# Nanobody substitutions against a HigA family antidote protein

The target is a HigA family addiction module antidote protein from Pedobacter.

Target sequence: MKRHNGPHINPGELLRDEVIQERGLTIEEGAILLGISTDELNKIYCGENLITKQIAIKISQVFGGNSELWIRIQNSFLNGATT

Starting nanobody, numbered sequentially along its chain: QVQLVESGGGLVQPGGSLRLSCAASGSISSDYSMGWYRQAPGKQRELVAHIFSDGSTAYADSVKGRFTISRDNAKNTVYLQMNSLKPEDTAVYYCNEVEEGLIGLAYGSGSEYGSWGQGTQVTVSS

A model of the two together, with the target as the first chain:
Amino acid sequence: MKRHNGPHINPGELLRDEVIQERGLTIEEGAILLGISTDELNKIYCGENLITKQIAIKISQVFGGNSELWIRIQNSFLNGATT
Amino acid sequence: QVQLVESGGGLVQPGGSLRLSCAASGSISSDYSMGWYRQAPGKQRELVAHIFSDGSTAYADSVKGRFTISRDNAKNTVYLQMNSLKPEDTAVYYCNEVEEGLIGLAYGSGSEYGSWGQGTQVTVSS
């Protein structure tokens, strides 16, 4: 399991490592549950695509937690990346 | 505690149809979701279809367009309509009930979460 410490946590890696892989799910199973393609989920993992509000809501419905937290983590990561 | 009983399995020819039922003995709250999983010999259990408390559904790609999950809340029963069956659909089919937010734990390698039925055999063979 990979942990991210610091002010600029990559939300795609967090979703991959701490949510989907931690539960023993394949990327295909995660994508099905989130209602997106495997390609789209892989791009989220790699930071190429954003976690949309709709995706964050689905993450919360399937895995629990607060959907707004995903958006806050993402904004912090994007702001840190521009400094 | 909720007990789940699956029924409707059997032997069917390729191209045939079966309808699986999963009856719950007890109350299913509006916060719980239901799913169908299957396991062929020597394989890991895999997600087939899931219906969330808000009525939205999810399907494995291998069954989209052929299988339909539905729920009758008055009867505390979830159904899986399986059309255009193929030999690769042969498996024991399990019903699962789990609190939303814990769905991922029910699907993963630690699938001790939620309530599970004992399964019903589906065999597609000619």

All structures and changes in binding described here are computed predictions, not measurements.

## Design 1: leucine 102 to glutamine

Problem: How does changing leucine 102 to glutamine, in the binder's CDR3 loop, compare with the starting reference?

Solution: Predicted binding is much stronger. The start has no reliable docking arrangement, whereas this design settles on the target, with Gln102 just grazing target Val62. So faint a contact does not explain the gain. A polar side chain here may instead favor a loop shape that can dock. This design becomes the reference.

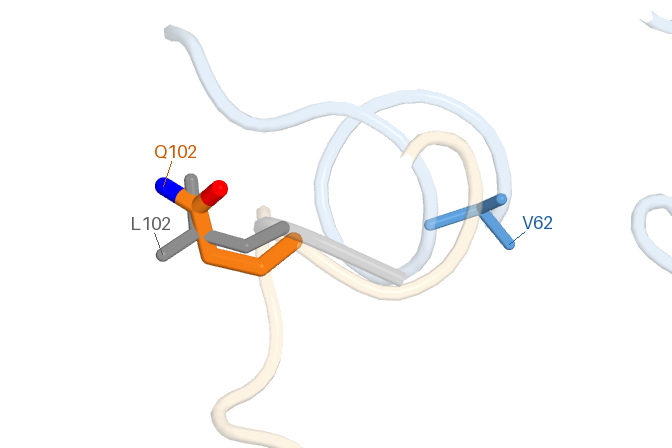
Leucine 102 to glutamine near target Val62, with the old side chain gray, the new one orange and target residues blue. Each close-up shows one of several predicted models, with close polar atoms joined by dashes; the text counts only contacts that most of the models share.

## Design 2: glycine 101 to asparagine

Problem: What happens when the neighboring CDR3 residue changes, glycine 101 to asparagine?

Solution: The modelled interface deteriorates sharply. In the reference, Gly101 forms a backbone-to-backbone hydrogen bond with target Gln61; with asparagine, the binder has no dependable placement. Glycine probably permits a close approach or a backbone bend that asparagine does not. Gly101 stays.

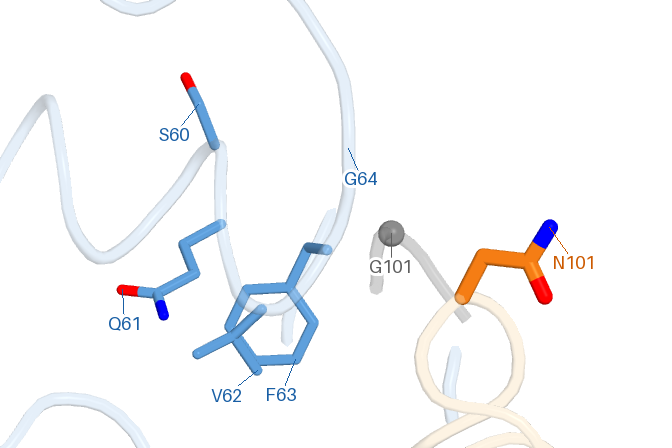
Glycine 101 to asparagine, with target residues Ser60 through Gly64.

## Design 3: tyrosine 107 to phenylalanine

Problem: Does removing a CDR3 hydroxyl, by changing tyrosine 107 to phenylalanine, matter?

Solution: Predicted binding is essentially unchanged. Tyr107 only brushes target Leu25, Glu29 and Leu33, and Phe107 makes no consistent contact, so the hydroxyl appears dispensable.

Elsewhere, binder Leu47 gains packing and a backbone hydrogen bond with target Glu29, and binder His50 packs against target Leu33. Binder Phe52 and Asp54 lose their contacts with target Gln61, and binder Ser56 its bond to target Lys58. These exchanges seem to cancel, and the reference keeps tyrosine.

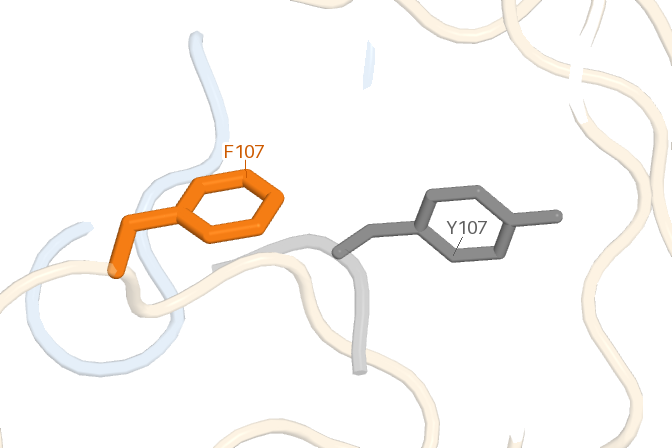
Tyrosine 107 to phenylalanine, with the old binder laid onto the new pose and no target residue near enough to draw.

## Design 4: isoleucine 103 to leucine

Problem: How does a swap between isomers in CDR3, isoleucine 103 to leucine, fare?

Solution: This design is inferior by the score. Ile103 packs against target Val62 and hydrogen-bonds to it through the backbone. Leucine keeps these contacts and also reaches target Leu33, but the binder's framework Leu47 loses its packing on target Ile32 and Leu33. The different branching may gain local contact at the expense of the wider hydrophobic fit. Isoleucine is retained.

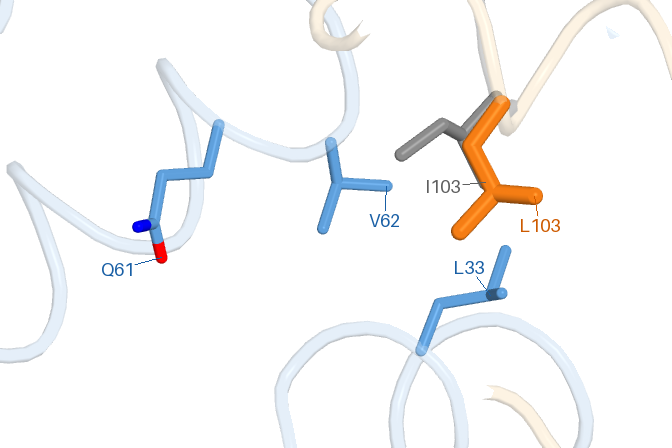
Isoleucine 103 to leucine, with target Leu33, Gln61 and Val62.

## Design 5: glycine 104 to leucine

Problem: What follows from adding a hydrophobic side chain to CDR3, glycine 104 to leucine?

Solution: The substitution is expected to hurt badly. The backbone of Gly104 hydrogen-bonds to that of target Val62, but the leucine variant cannot be docked with confidence. The position may lack room or need glycine's flexibility. The reference stands.

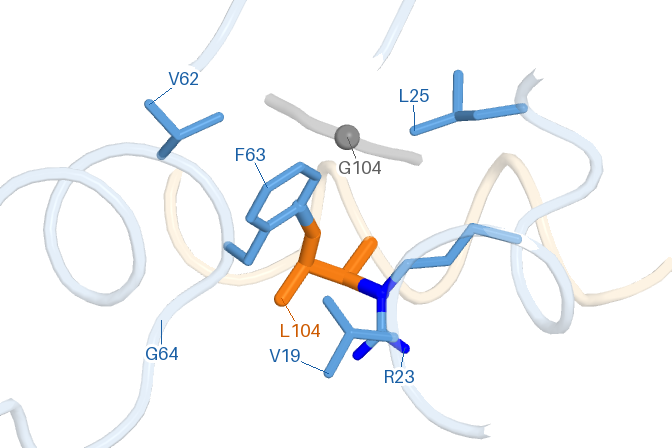
Glycine 104 to leucine, with target residues including Arg23, Leu25, Val62 and Phe63.

## Design 6: glycine 104 to serine

Problem: What about a small polar residue at the same CDR3 position, glycine 104 to serine?

Solution: Predicted binding is far weaker. The arrangement in which Gly104 bonds to target Val62 gives way to an uncertain one. Since even serine fails, the difficulty seems to lie in having a side chain at all. Glycine remains.

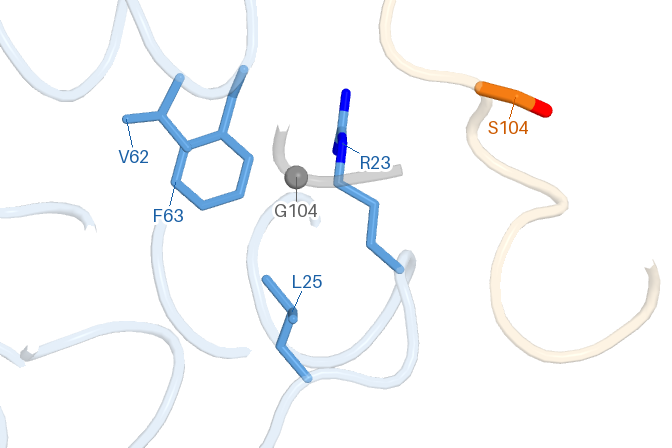
Glycine 104 to serine, laid onto the earlier pose, with target Arg23, Leu25, Val62 and Phe63.

## Design 7: glycine 108 to arginine

Problem: How does a positive charge in CDR3, from glycine 108 to arginine, affect the design?

Solution: It is expected to hurt. Gly108 lies lightly against target Arg23, Gly24 and Leu25. Arginine forms a salt bridge with target Glu29, packs on target Gly24 and hydrogen-bonds to its backbone. Binder Gly101, Ile103 and Tyr107 also gain contacts, with target Val62, Leu33 and Leu25 respectively.

However, hydrogen bonds disappear from binder Asp54 to target Gln61, binder Ser56 to target Lys58, and binder Gly104 to target Val62. The new contacts apparently do not repay that disruption, and the substitution is dropped.

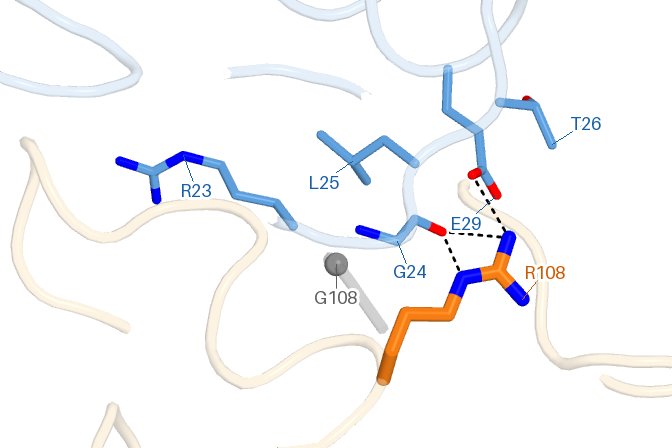
Glycine 108 to arginine, with the old binder laid onto the new pose, beside target Arg23 through Thr26 and Glu29.

## Design 8: glycine 108 to aspartate

Problem: What does the opposite charge do there, with glycine 108 to aspartate?

Solution: The modelled interface deteriorates. Asp108 trades glycine's light touch for no lasting target contact. Binder Ile103 gains packing on target Leu33, but binder Asp54, Ser56 and Gly104 lose the same hydrogen bonds as with arginine. Similar losses from opposite charges suggest a change in loop geometry. The reference keeps Gly108.

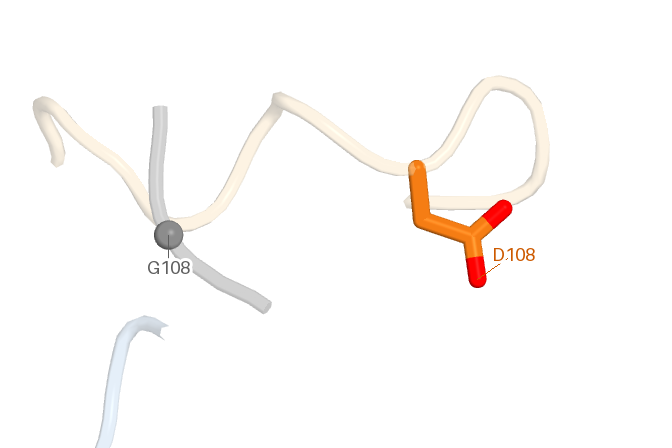
Glycine 108 to aspartate, with the old binder laid onto the new pose and no target residue within drawing range.

## Design 9: isoleucine 103 to threonine

Problem: What is the effect of isoleucine 103 to threonine, a smaller, polar residue in CDR3?

Solution: The design is far inferior by the score. Isoleucine's packing and backbone bond with target Val62 give way to a complex with no trustworthy pose. Threonine shares isoleucine's branching next to the backbone, so branching alone seems insufficient without the hydrophobic bulk. Ile103 stays.

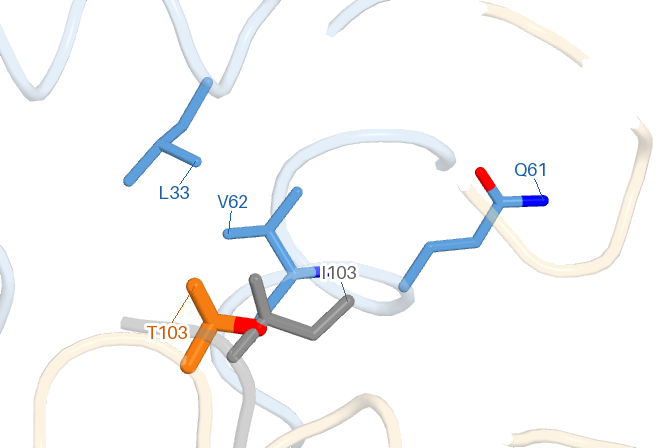
Isoleucine 103 to threonine, with target Leu33, Gln61 and Val62.

## Design 10: glycine 104 to methionine

Problem: How does a flexible, unbranched side chain fare in CDR3, with glycine 104 to methionine?

Solution: Predicted binding weakens greatly. Where Gly104 bonds to the backbone of target Val62, methionine leaves the binder without a settled position. Side-chain flexibility apparently cannot replace glycine's small size or backbone freedom. The reference is unchanged.

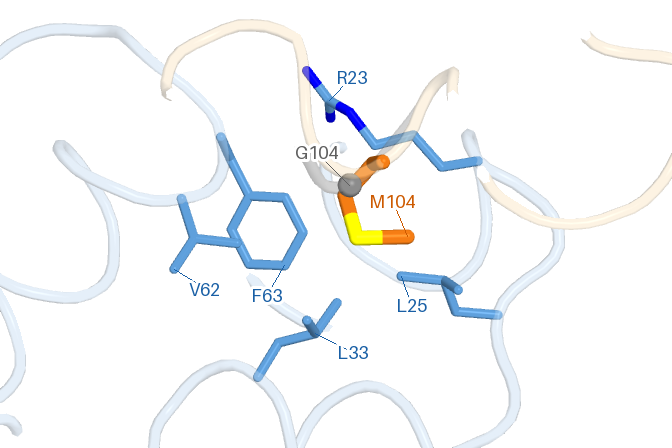
Glycine 104 to methionine, with target Arg23, Leu25, Leu33, Val62 and Phe63.

## Design 11: aspartate 54 to asparagine

Problem: What comes of neutralizing a charge in the binder's CDR2, aspartate 54 to asparagine?

Solution: This design is inferior by the score. Asp54 hydrogen-bonds to target Gln61, which Asn54 hardly reaches. Although binder Ile103 gains packing on target Leu33, binder Phe52, Ser56 and Gly104 lose their contacts with target Gln61, Lys58 and Val62 respectively. The carboxylate, a stronger hydrogen-bond acceptor than the amide, may steady this edge of the interface. Aspartate is kept.

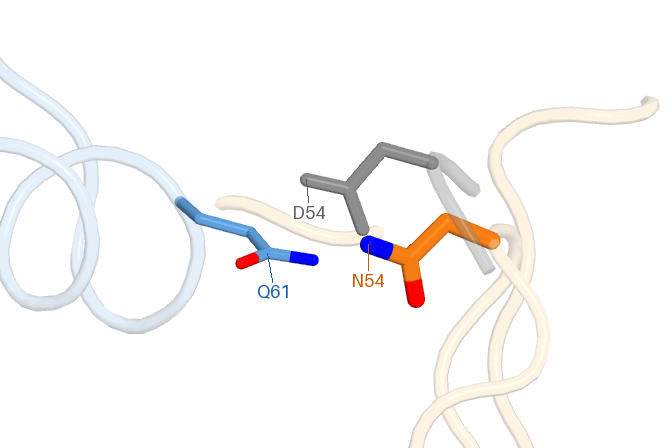
Aspartate 54 to asparagine, beside target Gln61.

## Design 12: isoleucine 103 to glutamine

Problem: How does a longer polar residue perform in CDR3, with isoleucine 103 to glutamine?

Solution: The modelled interface deteriorates severely. No convincing pose replaces the one in which Ile103 rests on target Val62. Taken with threonine and leucine, this suggests that hydrophobic character is the main requirement and that shape refines the fit. The reference retains isoleucine.

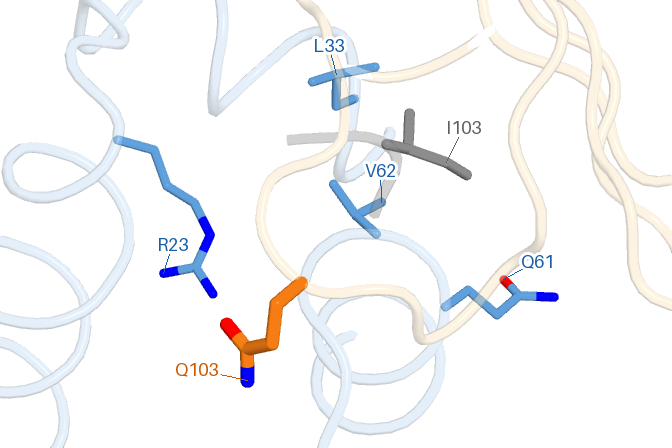
Isoleucine 103 to glutamine, laid onto the earlier pose, with target Arg23, Leu33, Gln61 and Val62.

## Design 13: glycine 108 to glutamate

Problem: What results from glycine 108 to glutamate, which gives CDR3 a longer acidic side chain?

Solution: The substitution is expected to hurt greatly. Glycine's slight contact with target Arg23 through Leu25 gives way to unreliable docking. Every replacement tried here does worse, which suggests that glycine suits the loop, though the contacts do not explain why glutamate costs most. Gly108 remains.

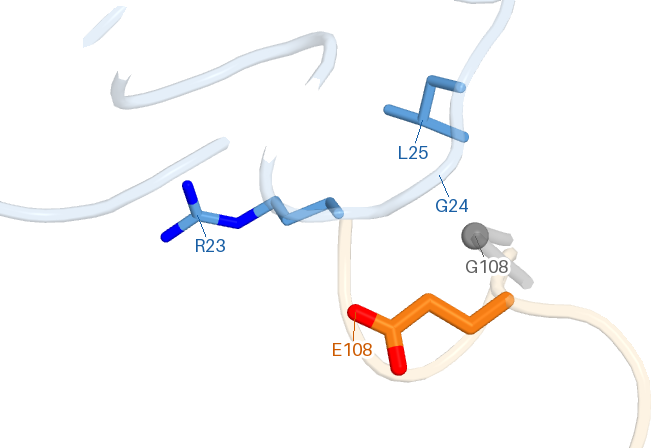
Glycine 108 to glutamate, with target Arg23, Gly24 and Leu25.

## Design 14: glycine 104 to tyrosine

Problem: What does an aromatic ring do in CDR3, with glycine 104 to tyrosine?

Solution: By the score, this design is far inferior. The pose containing Gly104's backbone bond to target Val62 has no credible successor. A ring is unlikely to fit where even serine is not tolerated. The substitution is discarded.

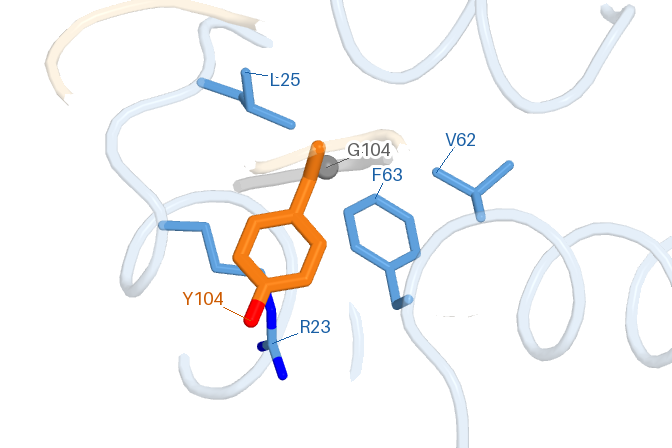
Glycine 104 to tyrosine, with target Arg23, Leu25, Val62 and Phe63.

## Design 15: leucine 105 to valine

Problem: How does shortening a hydrophobic CDR3 side chain, leucine 105 to valine, compare with the reference?

Solution: Predicted binding is stronger. Leu105 packs on target Arg23, whereas Val105 forms a backbone-to-backbone hydrogen bond with it and packs on target Gly24 and Leu25. The shorter side chain may let the binder's main chain approach this target loop.

Binder Leu47 and His50 gain contacts with target Glu29 and Leu33 respectively, while binder Phe52 leaves target Gln61, Ser56 leaves target Lys58, and Gly104 leaves target Val62. A similar exchange brings no benefit in design 3, so valine's own contacts plausibly make the difference. This design, carrying Gln102 and Val105, becomes the reference.

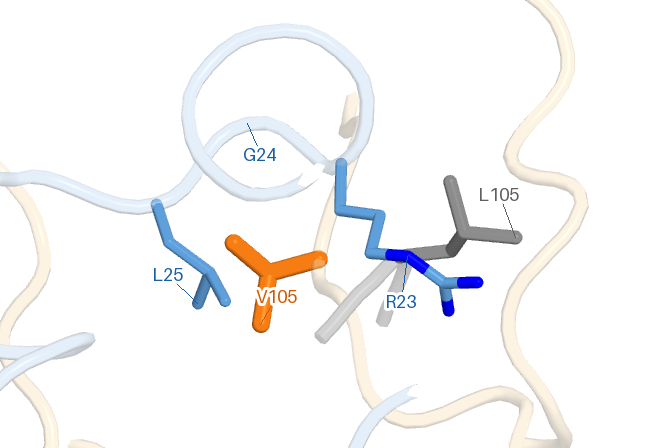
Leucine 105 to valine, with the old binder laid onto the new pose, beside target Arg23, Gly24 and Leu25.

## Design 16: glycine 104 to lysine

Problem: With Val105 now next door in CDR3, what is the effect of glycine 104 to lysine?

Solution: The modelled interface deteriorates drastically. Gly104 now only skims target Arg23 and Leu25, yet lysine leaves the binder's placement uncertain. Glycine's value therefore seems to go beyond its earlier hydrogen bond, perhaps lying in the loop shape it allows. It stays.

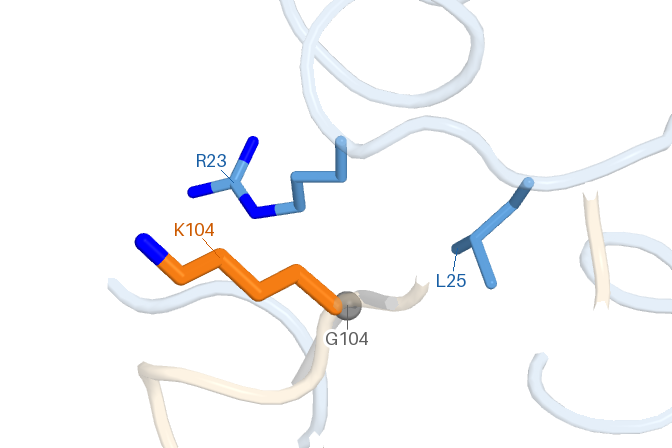
Glycine 104 to lysine, with target Arg23 and Leu25.

## Design 17: glycine 104 to aspartate

Problem: And how does a negative charge fare there, with glycine 104 to aspartate?

Solution: Predicted binding is much weaker. Aspartate could in principle pair with target Arg23, which Gly104 grazes, but no reliable complex emerges. Hydrophobic, polar, aromatic and charged replacements all fail, pointing to a need for glycine itself. The reference holds.

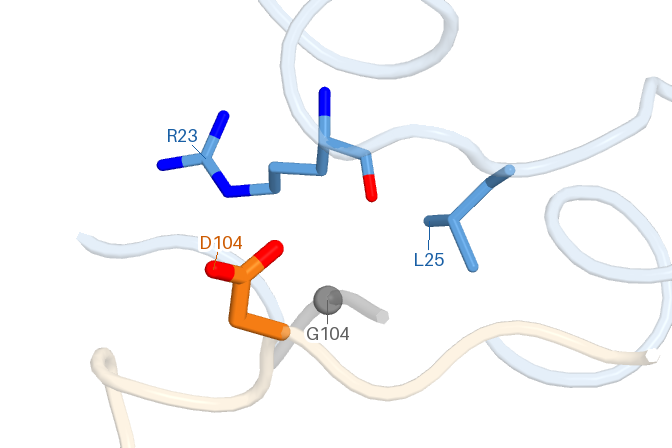
Glycine 104 to aspartate, with target Arg23 and Leu25.

## Design 18: tyrosine 113 to aspartate

Problem: What happens farther along CDR3, with tyrosine 113 to aspartate?

Solution: This substitution is expected to hurt a great deal. Tyr113 packs on target Arg23, and the aspartate variant has no secure pose. An aromatic ring offers arginine a broad surface, which a short carboxylate apparently cannot replace despite its complementary charge. Tyr113 is retained.

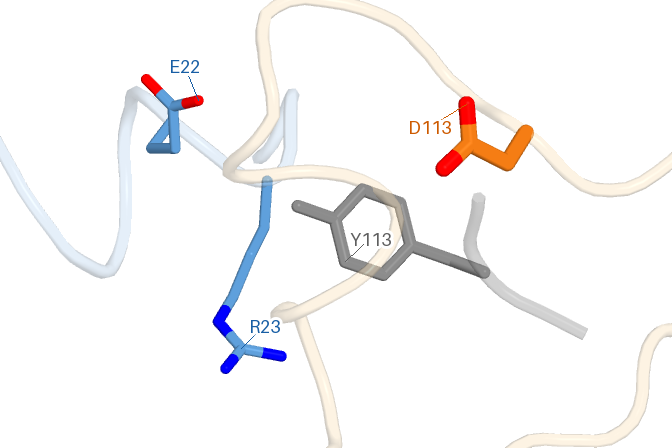
Tyrosine 113 to aspartate, laid onto the earlier pose, with target Glu22 and Arg23.

## Design 19: tyrosine 107 to arginine

Problem: What follows from exchanging a CDR3 ring for a positive charge, tyrosine 107 to arginine?

Solution: The modelled interface improves. Tyr107 has no persistent target contact in this reference, and Arg107 only brushes target Glu22. New backbone-to-backbone hydrogen bonds join binder Gly101 to target Gly64 and binder Ala106 to target Gly24. Attraction to the glutamate may contribute, but no salt bridge appears, so the benefit may come through better seating of the loop. The substitution is carried forward.

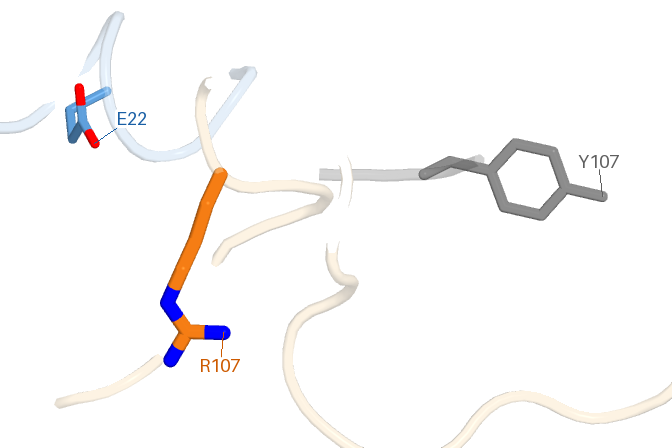
Tyrosine 107 to arginine, with the old binder laid onto the new pose, beside target Glu22.

## The resulting nanobody

Design 19 is the best overall, combining leucine 102 to glutamine, leucine 105 to valine and tyrosine 107 to arginine. Its predicted binding is far stronger than that of the start, although the interface is modelled with only moderate confidence.

Final sequence: QVQLVESGGGLVQPGGSLRLSCAASGSISSDYSMGWYRQAPGKQRELVAHIFSDGSTAYADSVKGRFTISRDNAKNTVYLQMNSLKPEDTAVYYCNEVEEGQIGVARGSGSEYGSWGQGTQVTVSS

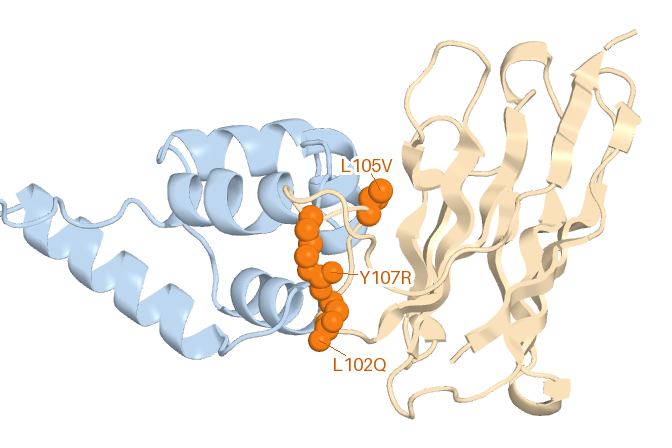
The whole final complex, with the target pale blue, the binder pale orange and side chains that differ from the start as orange spheres.

## What this target wants from a binder

The predictions favor a CDR3 that lays its backbone against the target's. Binder Gly101 bonds to target Gln61, Val62 and Gly64, binder Ile103 to target Arg23 and Val62, binder Val105 to target Arg23, and binder Ala106 to target Arg23 and Gly24.

They also favor nonpolar and aromatic packing. Binder Ile103 covers target Leu33 and Val62, and binder Tyr113 rests on target Arg23. Framework Leu47 meets target Glu29, Ile32 and Leu33. In CDR2, His50 packs on target Leu33, Phe52 on target Lys58 and Val62, and Ala58 on target Ile32, though none of these framework or CDR2 packing residues is tested by substitution.

Among the residues tried, the predictions prefer glycine at binder positions 101, 104 and 108, glutamine at 102, isoleucine at 103, compact valine at 105, arginine at 107, tyrosine at 113 and, in an earlier reference, aspartate at 54. They argue against adding side chains to those glycines, making position 103 polar, or giving up the ring at 113 or the loop's fit for the sake of a possible charge pair.